# Reshaping a nanobody against a fish galectin

Our target is a galectin from a teleost fish: MLITINGQVKPNAKMFTVDFLRGKDIAFHFNPRFNEGGKQAIVRNHKMGDRWGKEERGIQTQFPFVPNTPFEMKILCTFNEFKVAVNNTQVLEFKHRIRELSQINRLSIYNDINLASVRAETLP

Our starting binder is a nanobody: QVQLQESGGGLVQAGGSLRLSCAASGRTLSTFKVAWFRQTPGKEREFVAAINMANGSTLYADSVKGRLTISRGNAKNTVSLQMNVLKPDDTAVYYCAAEYTSNGIYHFYWGQGTQVTVSS

Here is the predicted structure of the unmutated complex.
Amino acid sequence: MLITINGQVKPNAKMFTVDFLRGKDIAFHFNPRFNEGGKQAIVRNHKMGDRWGKEERGIQTQFPFVPNTPFEMKILCTFNEFKVAVNNTQVLEFKHRIRELSQINRLSIYNDINLASVRAETLP
Amino acid sequence: QVQLQESGGGLVQAGGSLRLSCAASGRTLSTFKVAWFRQTPGKEREFVAAINMANGSTLYADSVKGRLTISRGNAKNTVSLQMNVLKPDDTAVYYCAAEYTSNGIYHFYWGQGTQVTVSS
Repeated sequence: MLITINGQVKPNAKMFTVDFLRGKDIAFHFNPRFNEGGKQAIVRNHKMGDRWGKEERGIQTQFPFVPNTPFEMKILCTFNEFKVAVNNTQVLEFKHRIRELSQINRLSIYNDINLASVRAETLP
Repeated sequence: QVQLQESGGGLVQAGGSLRLSCAASGRTLSTFKVAWFRQTPGKEREFVAAINMANGSTLYADSVKGRLTISRGNAKNTVSLQMNVLKPDDTAVYYCAAEYTSNGIYHFYWGQGTQVTVSS
């Protein structure tokens, strides 16, 4: 499964959020933050049974989002993990914590982002 | 929360017709944009058709214009895809998807799909 998001970070953005959901649970919480104590970070987590898990914050590149700038983000759900690429550069991976992958059938996008398009497709 | 269920798929001979249905539970679709996509093994998922449930406006992929018709279904809270003059190239899994924005939150949902097989 591949999700392609074309969007633009708002001017003066504080954060934006993409959640992949399994019913009431969040399988993958993806939360770029633009000024957390003067630093930029991408916080990832899951939420199950109304409890957050352990945050992950490491990224493989420099912070890829620029306020007021269009981007293309691809989120690939493989058997083992979510992989996130921004403008064709892989930024991070998130190992599955909720393993019922076929039940992840919704996403929500909110906070300081303007959306142009969201597409879903299955890769061979 | 919204759940989408596709139905109406099956085996049909070339030149035949099928009517697919997408039924939503949990919420009404009255303000949603609903779309059909299809996917064959080894290929990317292809946009087929979309309808704005609020105003009835439609959009079609060039590859299906004149053969496929998306409409609000006869049953409450459904969307239909009428498929005519079917070709072997129309063989795919057909997926229903829905999107809406409420209170600044964009929501996107997708179903499990229904198989359509067109034999020569």

Numbering runs sequentially along each chain, without an antibody scheme. All structures and binding changes here are computed predictions, not observations.

The site centres on the target's strand from Asn105 to Tyr110, which the binder's CDR3 joins through backbone hydrogen bonds. Nearby lies a nonpolar patch formed by target Leu107, Leu115, Val118 and Ala120. Each step edits the running best.

## 1. I105F and F108Y

In CDR3, binder Ile105 rests on target Tyr110, while binder Phe108 covers target Leu107, Val118 and Ala120. These edits on the target: probable impairment, and a large one. No reliable pose emerges. Added bulk or the new hydroxyl could be responsible, and we keep the starting design.

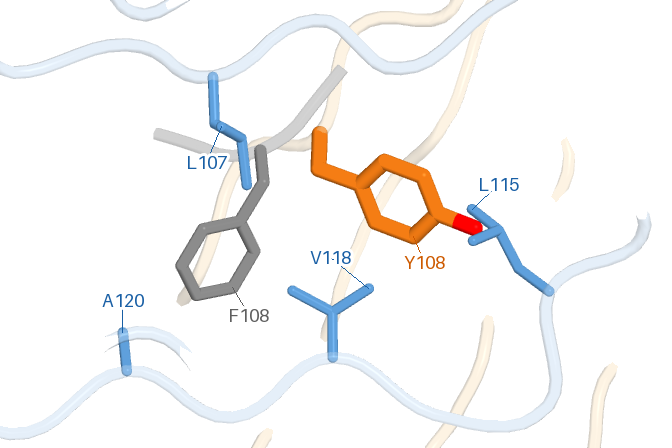
F108Y beside target Leu107, Val118 and Ala120, with the old side chain gray, the new one orange and the target blue. Throughout, dashed lines are the polar contacts of just the one model drawn; the description keeps to bonds found in a majority of the models.

## 2. H107D and Y109E

Binder His107 hydrogen-bonds to target Ser108, and binder Tyr109 both packs against and hydrogen-bonds to target Arg106. The way I see it, the pair is a predicted gain for binding.

Both new acids form salt bridges with that arginine, and Asp107 keeps the serine bond. Charge pairing probably outweighs some lost packing on target Leu107 and Glu121. This becomes the running best.

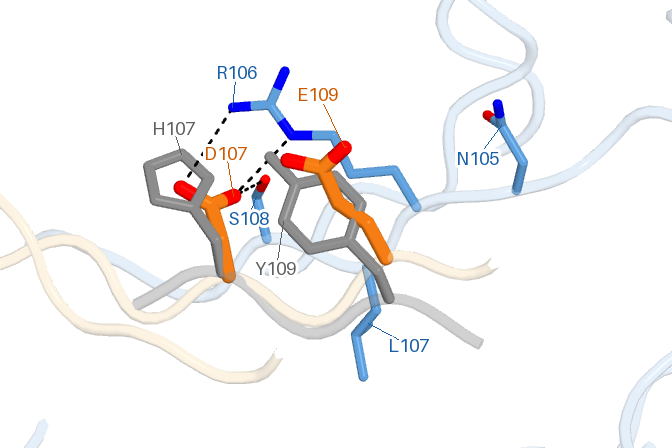
H107D and Y109E with target Arg106 and Ser108.

## 3. I105M

Binder Ile105, against target Tyr110, becomes a flexible, unbranched methionine. Following I105M, the complex shows sharply impaired predicted binding. The model cannot place the binder with confidence, so contacts offer no explanation. We drop the edit.

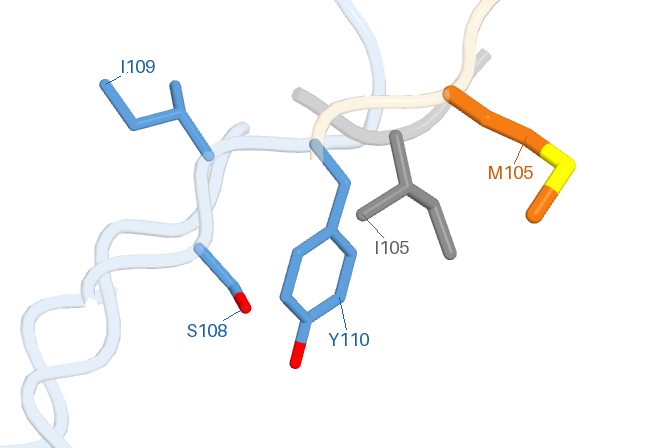
I105M laid onto the earlier pose, near target Ser108, Ile109 and Tyr110.

## 4. G104N, I105Y, Y106F and D107L

Binder Gly104 grazes target Ile109 and Tyr110, and binder Ile105 leans on the latter. Binder Tyr106 covers target Ile109, Leu115 and Val118, while binder Asp107 holds target Arg106 and Ser108. This set on the target: probable severe impairment.

The new aromatics still pack, but the binder's new leucine makes neither the salt bridge nor the serine bond. That loss is a plausible cause, though the edits cannot be separated. None is kept.

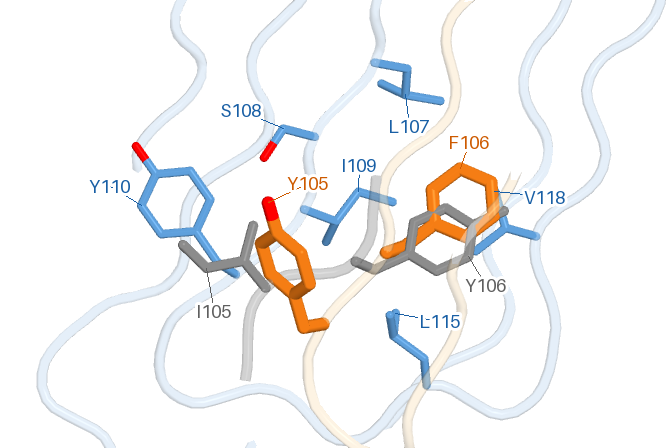
Y106F and I105Y among target Ile109, Tyr110, Leu115 and Val118.

## 5. Y106V and D107S

These edits shrink binder Tyr106, which lies on the nonpolar patch, and binder Asp107, a partner of target Arg106. To my eye, the prediction is a major loss for binding. No dependable pose results, perhaps because packing surface and charge disappear together. The running best stands.

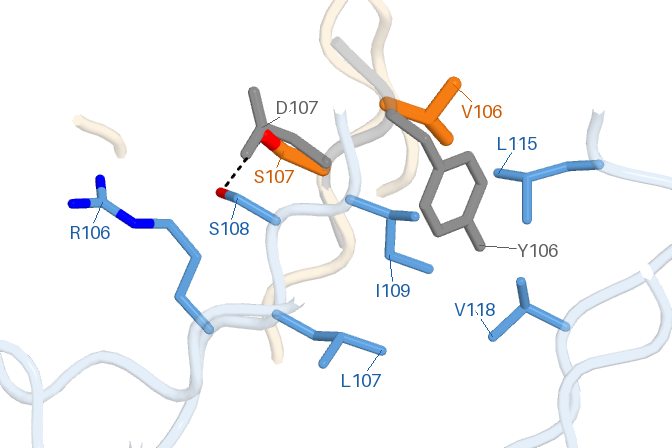
Y106V and D107S near target Arg106, Ser108, Ile109 and Leu115.

## 6. M53W, Y100R, F108E and E109Y

Binder Met53 in CDR2 and Tyr100 in CDR3 have no steady target contact. Binder Phe108 packs on target Ala120, and binder Glu109 pairs with target Arg106. Following these edits, modelled binding is much weaker, and the pose is uncertain. A carboxylate facing nonpolar surface at binder position 108 is one suspect. We discard the set.

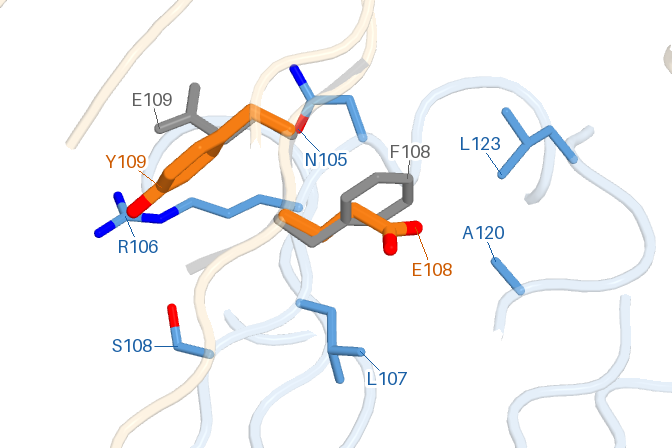
F108E and E109Y laid onto the earlier pose, near target Arg106, Leu107 and Ala120.

## 7. R27Y, Y100L, I105L and D107T

Binder Arg27 in CDR1 and Tyr100 make no lasting target contact. Binder Ile105 meets target Tyr110, and binder Asp107 engages target Arg106 and Ser108. These edits on the target: probable heavy impairment.

There is no trustworthy pose to inspect. Threonine cannot replace aspartate's charge, which may contribute. Nothing carries forward.

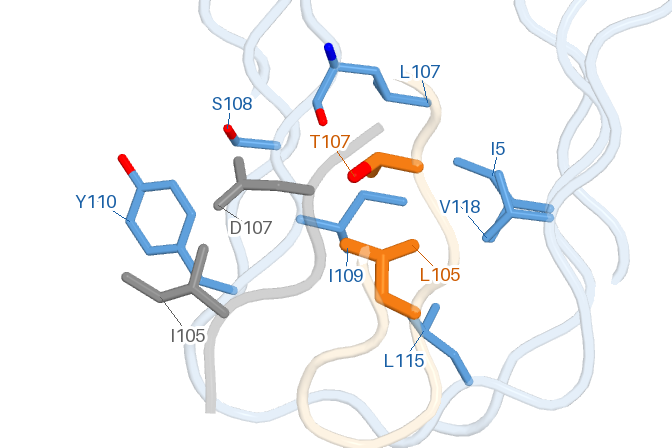
I105L and D107T laid onto the earlier pose, near target Leu107, Ser108 and Tyr110.

## 8. E99N

Binder Glu99, near the start of CDR3, only brushes target Val118. As I read it, E99N is a large predicted loss for binding. The model settles on no clear pose, and so faint a contact does not explain why. The running best is unchanged.

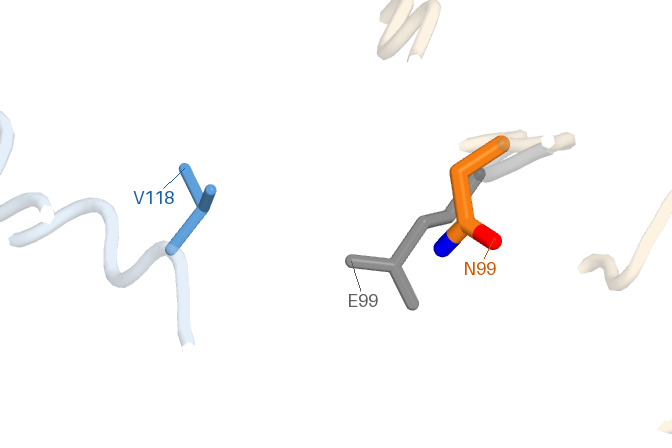
E99N near target Val118.

## 9. G104W, I105Q, D107Y and F108Y

Binder Gly104 and Ile105 sit by target Tyr110, binder Asp107 pairs with target Arg106, and binder Phe108 reaches target Ala120. Following these edits, the complex shows greatly impaired computed binding, with no convincing pose. Crowding and the missing charge are both possible causes. We leave these edits behind.

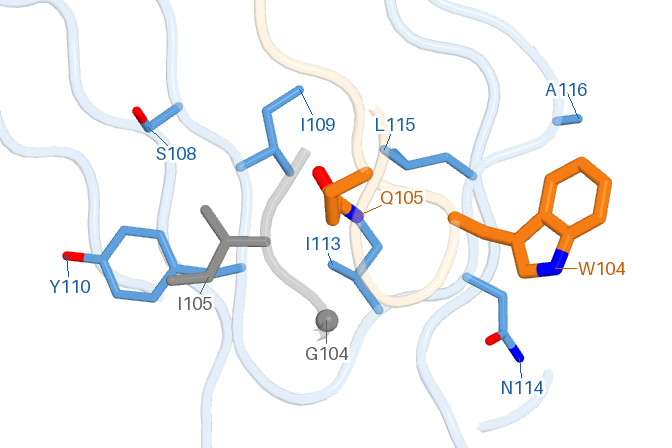
G104W and I105Q laid onto the earlier pose, near target Ile109, Tyr110 and Leu115.

## 10. E99N, Y100R, I105M and E109Y

Binder Glu99 skims target Val118, and binder Tyr100 has no steady partner. Binder Ile105 contacts target Tyr110, and binder Glu109 forms a salt bridge with target Arg106. This combination on the target: probable improvement, giving a new running best.

Binder Met105 now spans target Ser108 and Tyr110. The restored binder Tyr109 packs on and hydrogen-bonds to target Arg106, and binder Phe108 and Trp110 regain target Leu107. Binder Asn99 and Arg100 make no steady contact. Better packing may be the reason, but notice that E99N and I105M each fare badly alone: their effects evidently depend on their neighbours.

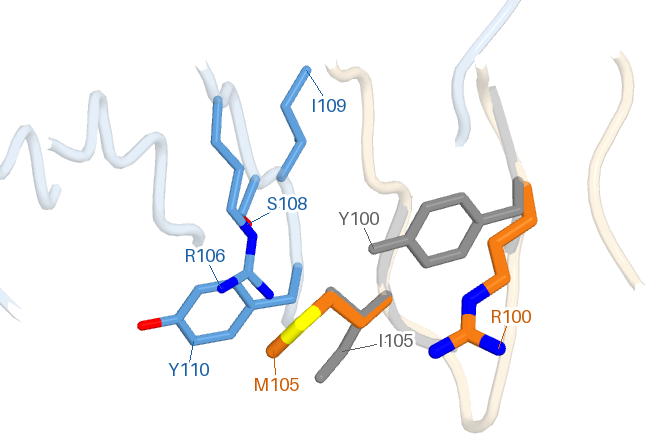
I105M and Y100R, with target Arg106, Ser108 and Tyr110.

## 11. F108L

Binder Phe108 now packs on target Leu107 and Ala120. The way I see it, F108L is a non-event for predicted binding.

Leucine gives up target Ala120 but keeps both packing and the backbone bond with target Leu107. A nonpolar side chain seems sufficient, even without a ring. We stay with phenylalanine.

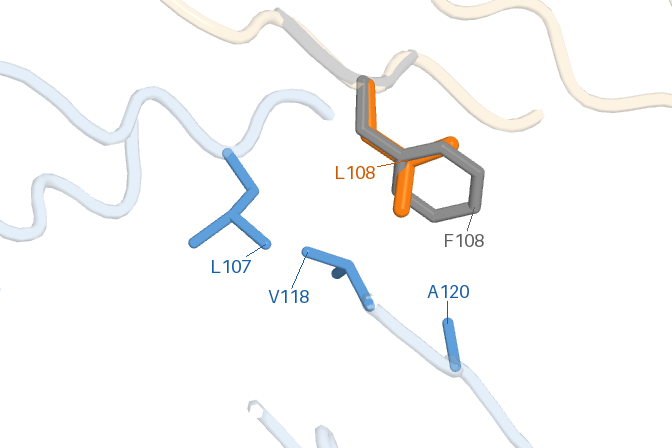
F108L beside target Leu107, Val118 and Ala120.

## 12. D107A

This edit trims binder Asp107, the partner of target Arg106 and Ser108, to a methyl group. Following D107A, the complex shows far weaker predicted binding.

The salt bridge and hydrogen bond vanish, and alanine scarcely reaches the target. This single edit points to the carboxylate as an anchor, and fits the earlier replacements here. Aspartate stays.

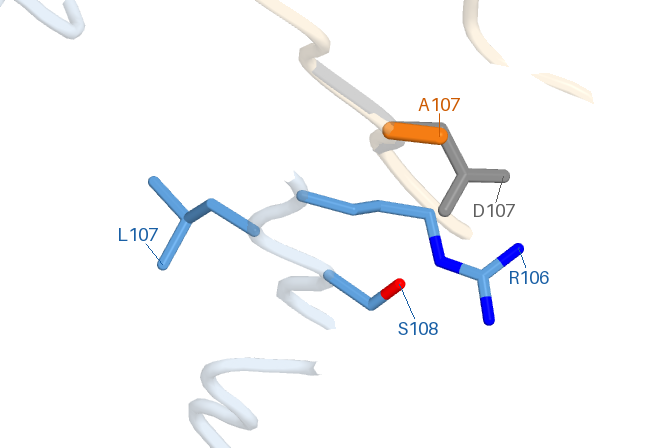
D107A with target Arg106, Leu107 and Ser108.

## 13. F108Y

Here we add only a hydroxyl to binder Phe108, which touches target Leu107 and Ala120. F108Y on the target: probable steep impairment.

Tyrosine retains the backbone bond and target Ala120 but stops packing on target Leu107. Since leucine is tolerated, I infer that a longer, polar-tipped side chain fits this patch poorly. We keep phenylalanine.

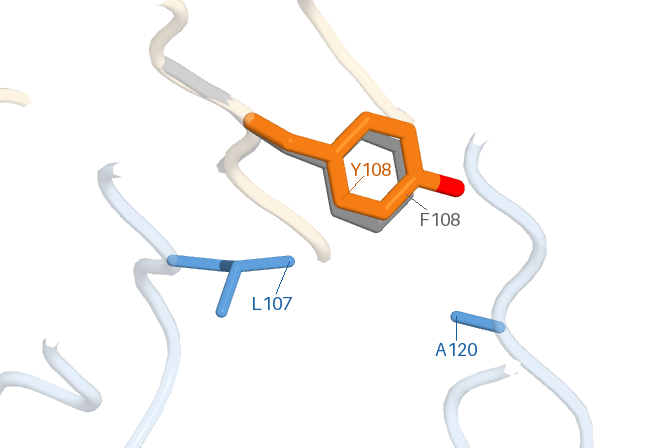
F108Y against target Leu107 and Ala120.

## 14. Y106N

Binder Tyr106 lies across target Ile109, Leu115 and Val118. In my reading, Y106N is a predicted loss for binding.

Asparagine adds a hydrogen bond to the backbone of target Ile109 but no longer reaches target Val118. Binder Phe108 trades target Ala120 for Leu115 and Val118. The extra bond apparently cannot replace the ring's broad coverage, so tyrosine remains.

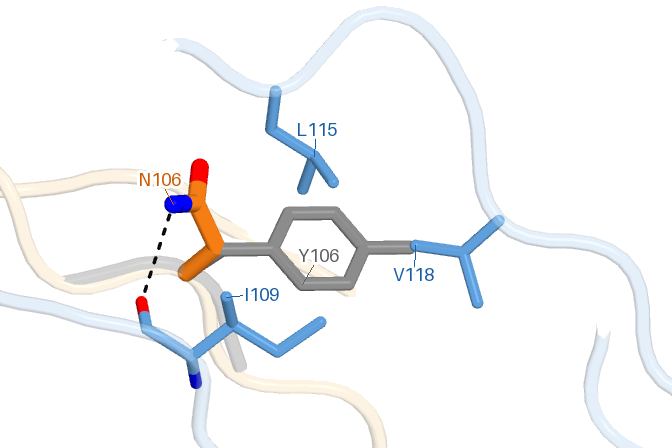
Y106N near target Ile109, Leu115 and Val118.

## 15. M105K

Binder Met105 packs on target Ser108 and Tyr110. Following M105K, the complex shows improved predicted binding, and this becomes the running best.

Lysine keeps the packing on target Tyr110 but brings positive charge near target Arg106, so local contacts hardly explain the gain. The framework may supply it: binder Arg45 and Tyr95 gain hydrogen bonds to the backbone of target Glu121 and Pro124, respectively, and binder Trp110 picks up target Leu123.

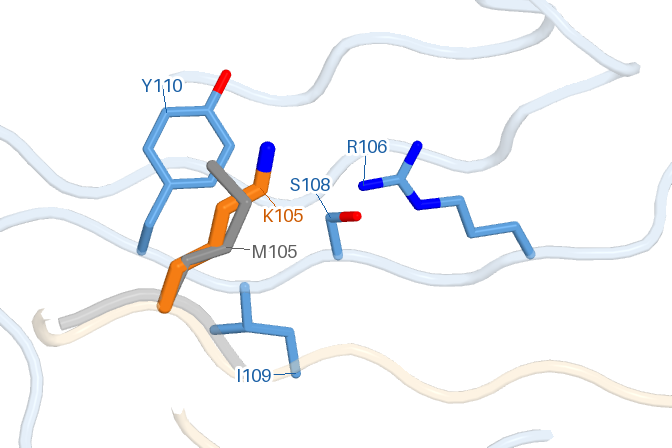
M105K with target Arg106, Ser108 and Tyr110.

## The final design and what the target wants

The best design overall comes from step 15: QVQLQESGGGLVQAGGSLRLSCAASGRTLSTFKVAWFRQTPGKEREFVAAINMANGSTLYADSVKGRLTISRGNAKNTVSLQMNVLKPDDTAVYYCAANRTSNGKYDFYWGQGTQVTVSS

It carries E99N, Y100R, I105K and H107D. Its modelled interface is confident, and its predicted binding is far better than the start's.

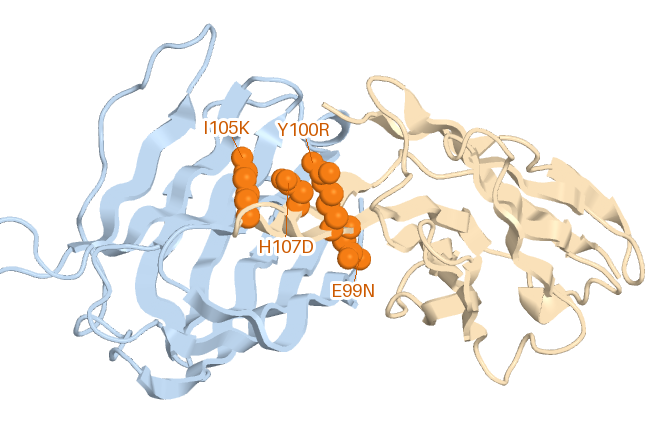
The final complex, with the target pale blue, the binder pale orange and changed side chains as orange spheres.

The predictions favor a CDR3 that pairs its backbone with the target strand, supported by framework Trp110 and by framework contacts along the target's C-terminal end.

On one side, target Arg106 and Ser108 favor aspartate at binder position 107. Binder position 109 can meet the same arginine with tyrosine or glutamate, depending on context. On the other side, the nonpolar patch favors a broad ring at binder position 106, tyrosine here, and phenylalanine or leucine at 108. Binder position 105 packs on target Tyr110, with lysine preferred to methionine in the final background.

The predictions argue against removing the acid at binder position 107, shrinking 106 or putting a polar tip on 108. They also caution against assuming that an edit at 99 or 105 behaves the same way in every background.